A phenylalanine projecting from a helix was the most distinctive residue of the site. The target was a carrier domain-containing protein from unclassified Candidatus Micrarchaeota, and the binder was an antibody Fv. All structures and binding changes described here were predicted by a computational model, and none was observed in an experiment.

Target sequence: MSNTTKLAGIITGILGVTEKELRDDRKVGEIPNWDSFNNLQIITSVEEAFGVHFTTDEIINAATYGDVKRLLEKHGVKMD

Starting Fv: VH: DVQLQESGPGLVKPSQSLSLTCTVTGYSITSDNEWNWIRQFPGNELEWMGYISDDGITRYNPSLKSRISITRDTSKNQFFLQLNPVTTEDTATYYCARINILRGIFDYWGQGTLVTVSA VL: DIKMTQSPSLMSASPGEKVTMTCSASSSVPNIYWYQQKPRSSPKPWIYLTSKLASGVPARFSGSGSGTSYSLTISSMEAEDAATYYCQQGFGSQITFGAGTKLEIK

Binder residues are marked HC (heavy chain) or LC (light chain), and unmarked residues belong to the target. Numbering is sequential along each chain, without an antibody scheme. Each variant was made from the best design so far, the parent, and compared with it.

At the start, target F37 lay among HC W48, HC Y51, HC R59 and LC I95. Nearby, D35 formed a salt bridge with HC R59 and a hydrogen bond with HC Y51, while HC E34 hydrogen-bonded to S36. LC F91 rested against L40 and Q41, HC L102 and HC R103 met I60, and LC L49 and LC K52 covered T56.

The first variant, HC E34->L/HC I57->Y, was far less likely to bind, by the model. In CDR-H1, HC E34 had sat close to the like charge of D35, but it had also hydrogen-bonded to the side chain and backbone of S36. Leucine could do neither, and no reliable complex emerged. Those bonds may have outweighed the repulsion, although the tyrosine, placed where HC I57 had grazed N33, could also have been responsible.

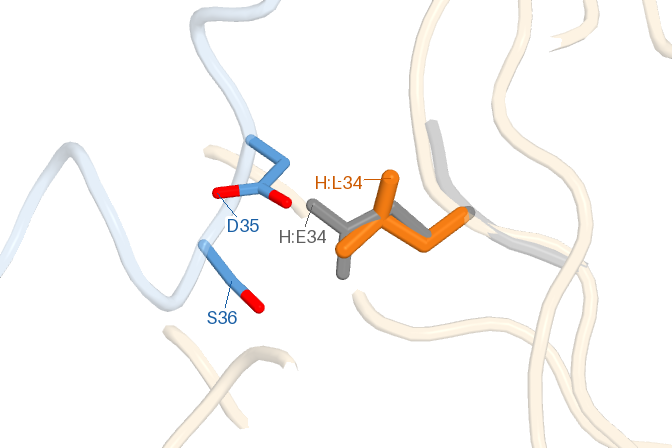
HC E34->L laid onto the parent's pose beside D35 and S36, with the old side chain gray, the new one orange and target residues blue. Each close-up shows one of several predicted models, with close polar atoms joined by dashes; some don't hold up in repeat predictions, and the text doesn't count them.

With HC I101->F alone, predicted binding was far weaker. This CDR-H3 isoleucine had lightly touched G29, W34, D35, S36 and N39, and with phenylalanine there the model could not settle on a pose. A position with such close surroundings probably lacked room for a ring.

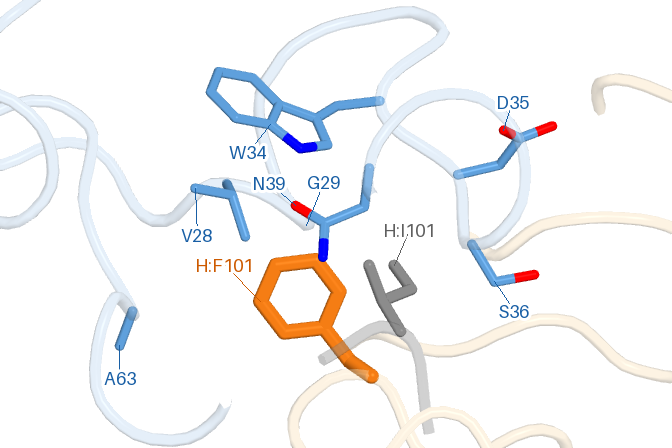
HC I101->F laid onto the parent's pose, near V28, G29, W34, D35, S36 and N39.

HC I57->L/HC R59->V was far inferior by the score. The leucine was a mild change at the edge of the site, whereas valine removed the arginine that had paired with D35 and leaned on F37. The variant had no dependable pose, and losing the arginine seemed the likelier cause, though it was not tested separately.

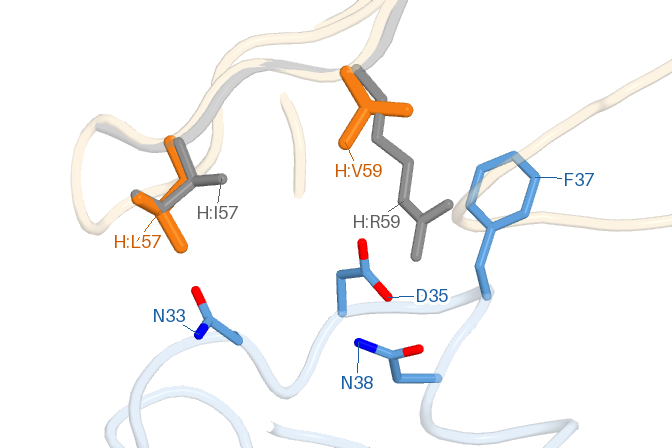
HC I57->L/HC R59->V on the parent's pose, with N33, D35, F37 and N38.

HC I101->V/HC L102->F/LC G90->S also made predicted binding much weaker. HC L102 had fitted against I60, A62 and A63, while the other mutated positions had made only glancing contact. The model could not place this variant with confidence, so there were no new contacts to show which mutation did the harm.

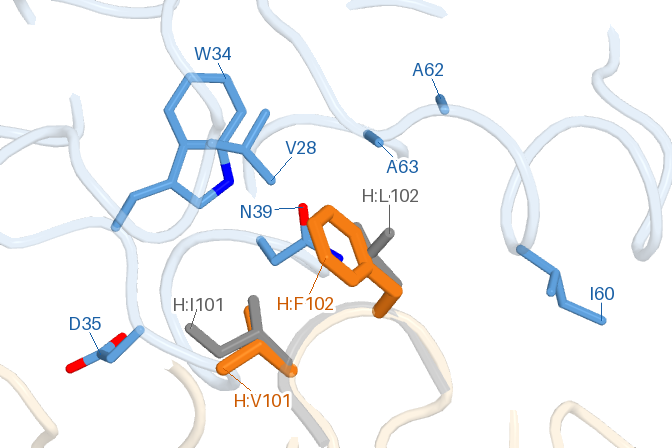
HC I101->V/HC L102->F, with D35, N39, I60, A62 and A63.

The model rated HC I57->S/HC I101->L/LC F91->K far less likely to bind, and found no convincing pose. LC F91 had laid its ring on L40 and Q41. A charged, flexible lysine would be a poor partner for the nonpolar L40, but the heavy chain mutations may have contributed too.

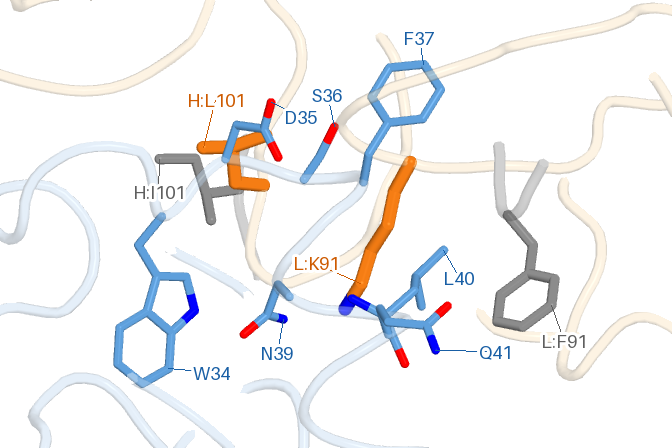
HC I101->L/LC F91->K overlaid on the parent's pose, near D35, N39, L40 and Q41.

For LC G90->S/LC I95->L, both in CDR-L3, predicted binding was far stronger. The glycine had only skimmed F37 and L40, whereas serine sat against the F37 ring. Leucine kept the isoleucine's contact with that ring, and LC L49 now reached I59. A more complete enclosure of F37 plausibly explained the gain, though neither mutation could be credited alone. This variant became the parent.

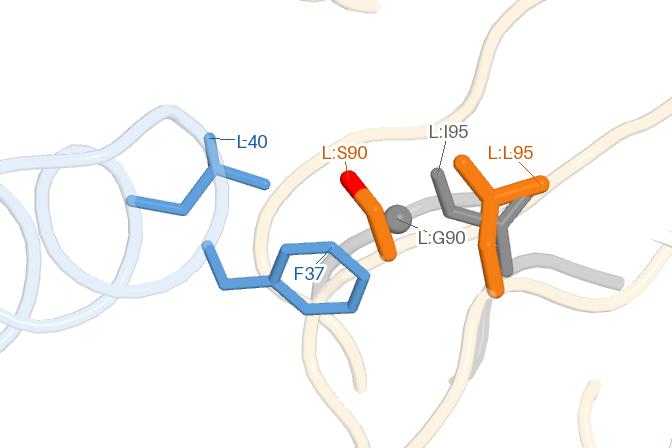
LC G90->S/LC I95->L beside F37 and L40.

HC I57->R/HC I101->F/LC P30->L proved far inferior to the new parent by the score. The phenylalanine spread beyond D35 to V28, G29, W34 and S36, LC L30 met Q41 and T44, and HC R57 brushed G29. However, HC Y51 lost F37, and HC L102 lost V28 and A62. The added bulk appeared to make new contacts by displacing useful ones.

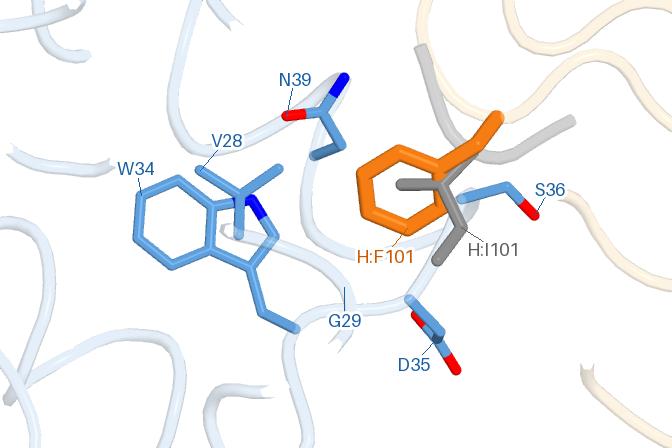
HC I101->F among V28, G29, W34, D35, S36 and N39.

HC D54->Y/HC I57->R/LC K52->S was more likely to bind, by the model. Where the aspartate had hardly reached G29, HC Y54 lay against it and hydrogen-bonded to the backbone of G29 and E30. HC R57 only grazed G29 and N33. LC S52 gave up the lysine's salt bridge with D57 but hydrogen-bonded to T56, which LC Y48 now also contacted. The closer fit at either edge of the site may have helped, and all three mutations were carried forward.

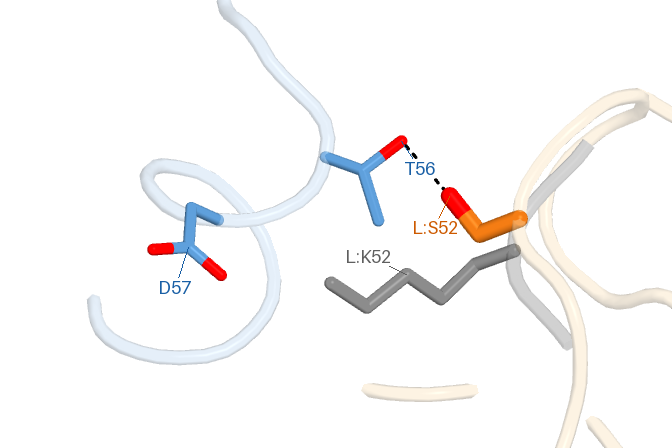
LC K52->S beside T56 and D57.

Tried alone on this parent, HC I101->F again gave far weaker predicted binding. Isoleucine had rested on D35 and N39. The ring kept those contacts and added V28, G29, W34 and S36, while neighboring HC L102 lost V28. Touching more of the target was no advantage here, probably because the ring crowded a space that isoleucine already filled.

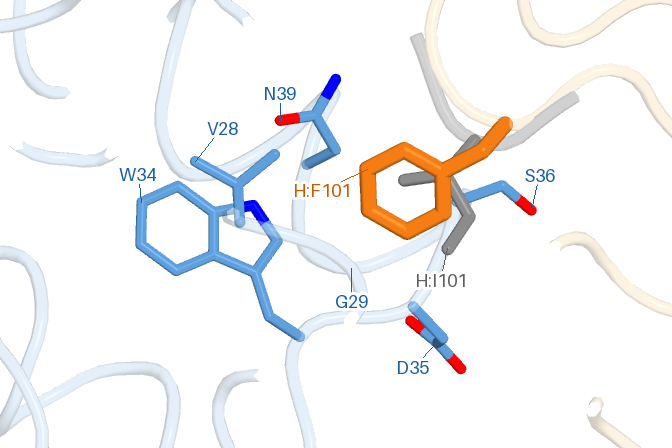
HC I101->F with V28, G29, W34, D35, S36 and N39.

HC I101->V/LC L49->I/LC S90->G was inferior by the score. Valine still met D35 and N39, and LC I49 still met T56 and I59, but the restored glycine made only faint contact with F37 and L40. That pointed to looser packing around F37, although subtler costs from the conservative mutations could not be excluded.

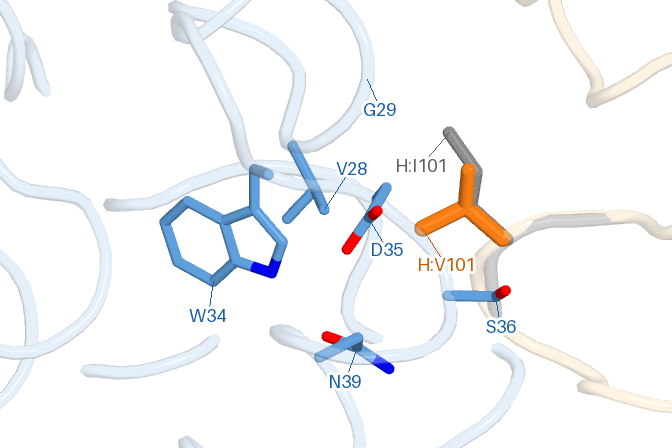
HC I101->V near W34, D35, S36 and N39.

HC Y54->I/LC G92->N left predicted binding about the same. Isoleucine lost the tyrosine's backbone hydrogen bonds and scarcely touched G29, the light chain position traded a faint contact with F37 for one with Q41, and HC L102 lost V28. The contacts did not explain why these losses cost so little, and the result cautioned against giving the tyrosine's bonds much weight. The parent was kept.

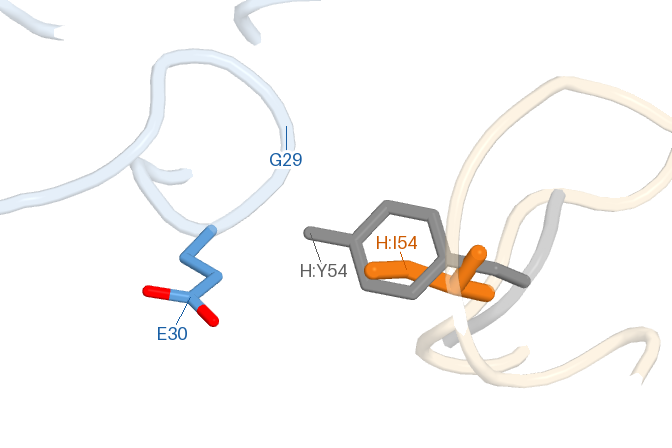
HC Y54->I beside G29 and E30.

LC P30->L made the Fv less likely to bind, by the model. In this parent the CDR-L1 proline lay against L40 and T44, and leucine retained only L40. Farther away, HC L102 lost A62, LC Y48 lost T56 and LC L49 lost I59. The compact, rigid proline may have helped to seat the whole Fv.

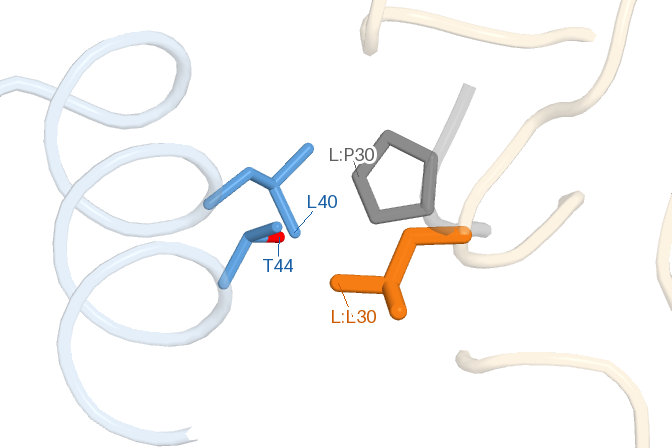
LC P30->L beside L40 and T44.

Predicted binding was far weaker for HC R57->S/HC I101->G/LC F91->Y, which had no reliable pose. Glycine removed the side chain that had met D35 and N39 and could have loosened CDR-H3, while tyrosine added a hydroxyl to the ring at L40 and Q41. The effects of the three mutations could not be separated.

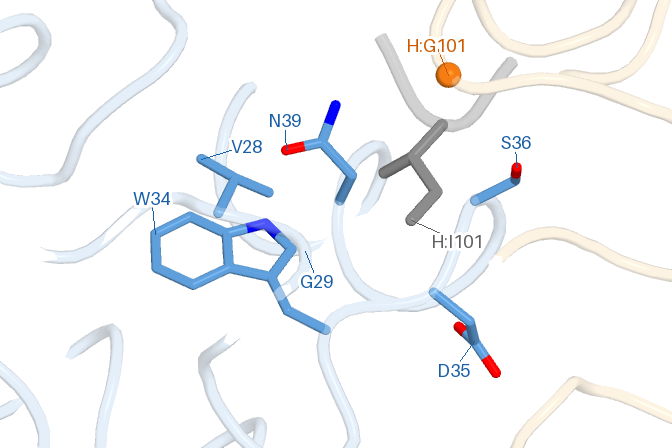
HC I101->G near W34, D35, S36 and N39.

LC S93->T was about level with the parent by the score and was not adopted. Serine had just grazed F37, and threonine made no consistent contact, as might be expected of a position contributing little to the interface.

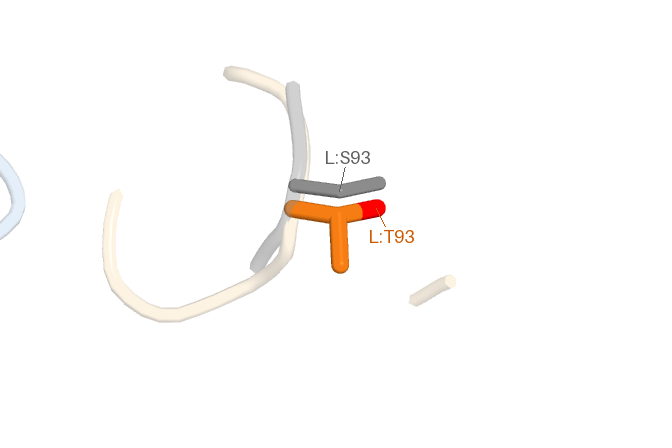
LC S93->T, with no target residue close enough to be drawn.

HC Y51->G/HC L102->K/LC Y48->I was far less likely to bind, by the model, and could not be placed with any certainty. Glycine removed a hydrogen bond to D35 and part of the wall around F37. Lysine brought charge to a position that had faced the nonpolar V28, I60, A62 and A63, and isoleucine replaced the ring at T56. Any of these could have been costly.

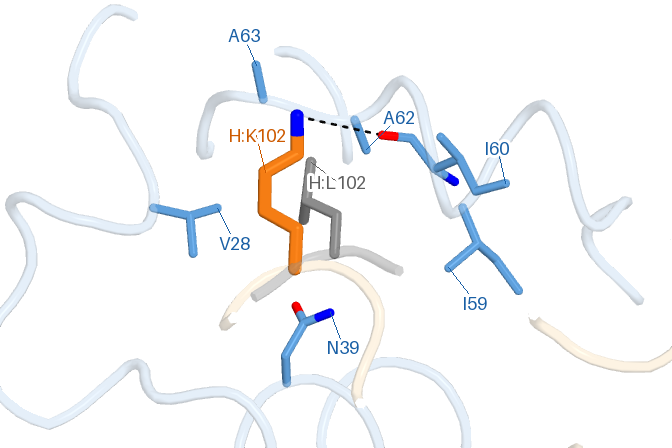
HC L102->K with V28, N39, I59, I60, A62 and A63.

With HC Y51->R/HC I101->N/LC Y33->F, predicted binding was weaker. Arginine formed a salt bridge with D35 but left F37, asparagine hydrogen-bonded to the W34 backbone but left N39, and LC F33 lacked the tyrosine's faint contact with L40. HC Y54 exchanged its backbone bond to G29 for bonds to I31 and W34, HC D55 bonded to the N33 backbone, and HC L102 lost A62. The new polar contacts apparently did not repay the lost packing, perhaps because polar groups must shed water to make them.

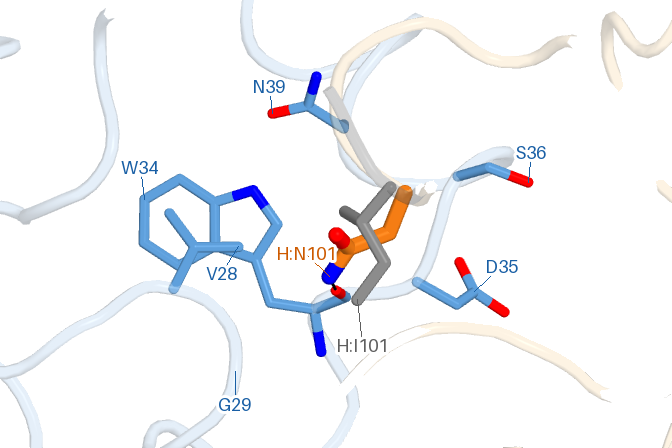
HC I101->N near W34, D35, S36 and N39.

HC D55->I was superior by the score. The CDR-H2 aspartate had made no lasting contact, whereas isoleucine lay against E30. HC Y54 also settled onto E30, and HC D32 gained a salt bridge with K27. In exchange, HC Y54 lost its bond to the G29 backbone, HC L102 lost V28 and LC L49 lost T56. Removing a negative charge near a glutamate and adding nonpolar surface may both have helped, and the mutation was kept.

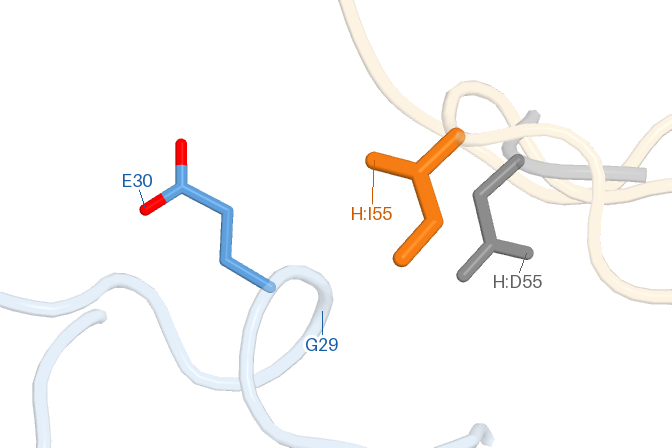
HC D55->I beside G29 and E30.

That variant was the best design overall, with a confidently modelled interface and far stronger predicted binding than the start. It carried HC D54->Y/HC D55->I/HC I57->R and LC K52->S/LC G90->S/LC I95->L.

Final Fv: VH: DVQLQESGPGLVKPSQSLSLTCTVTGYSITSDNEWNWIRQFPGNELEWMGYISYIGRTRYNPSLKSRISITRDTSKNQFFLQLNPVTTEDTATYYCARINILRGIFDYWGQGTLVTVSA VL: DIKMTQSPSLMSASPGEKVTMTCSASSSVPNIYWYQQKPRSSPKPWIYLTSSLASGVPARFSGSGSGTSYSLTISSMEAEDAATYYCQQSFGSQLTFGAGTKLEIK

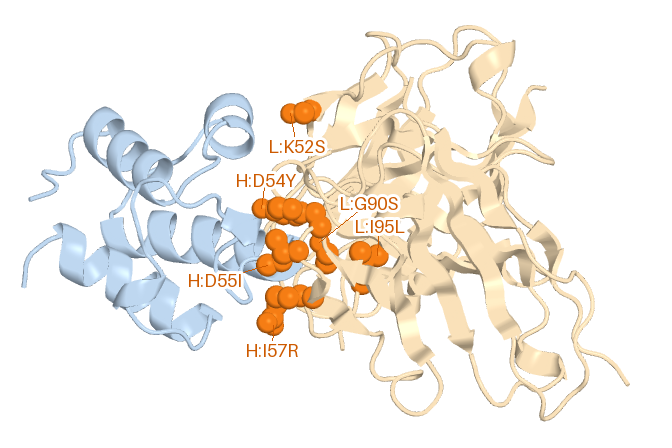
The whole final complex, with the target pale blue, the binder pale orange and side chains that differ from the start as orange spheres.

Taken together, the predictions favored a binder that enclosed F37 and satisfied the polar residues beside it. The enclosure used the aromatic HC W48 and HC Y51, the long side chain of HC R59, a small serine at LC 90 and leucine at LC 95. D35 was served by a hydrogen bond donor at HC 51 and a positive charge at HC 59, and S36 by an acceptor at HC 34. Around this core, the favored designs had medium aliphatic side chains at HC 101, against D35 and N39, and at HC 102, against I60, A62 and A63, with LC P30 and LC F91 covering L40. At the edges, they had an uncharged, nonpolar residue at HC 55 near E30 and a small hydroxyl side chain at LC 52 for T56.

The clearest things to avoid, each tested alone, were phenylalanine at HC 101 and leucine in place of LC P30. Combined mutations also argued, less directly, against putting charge on the nonpolar patches, removing the partners of D35 and S36, or trading contact with F37 for extra polar bonds.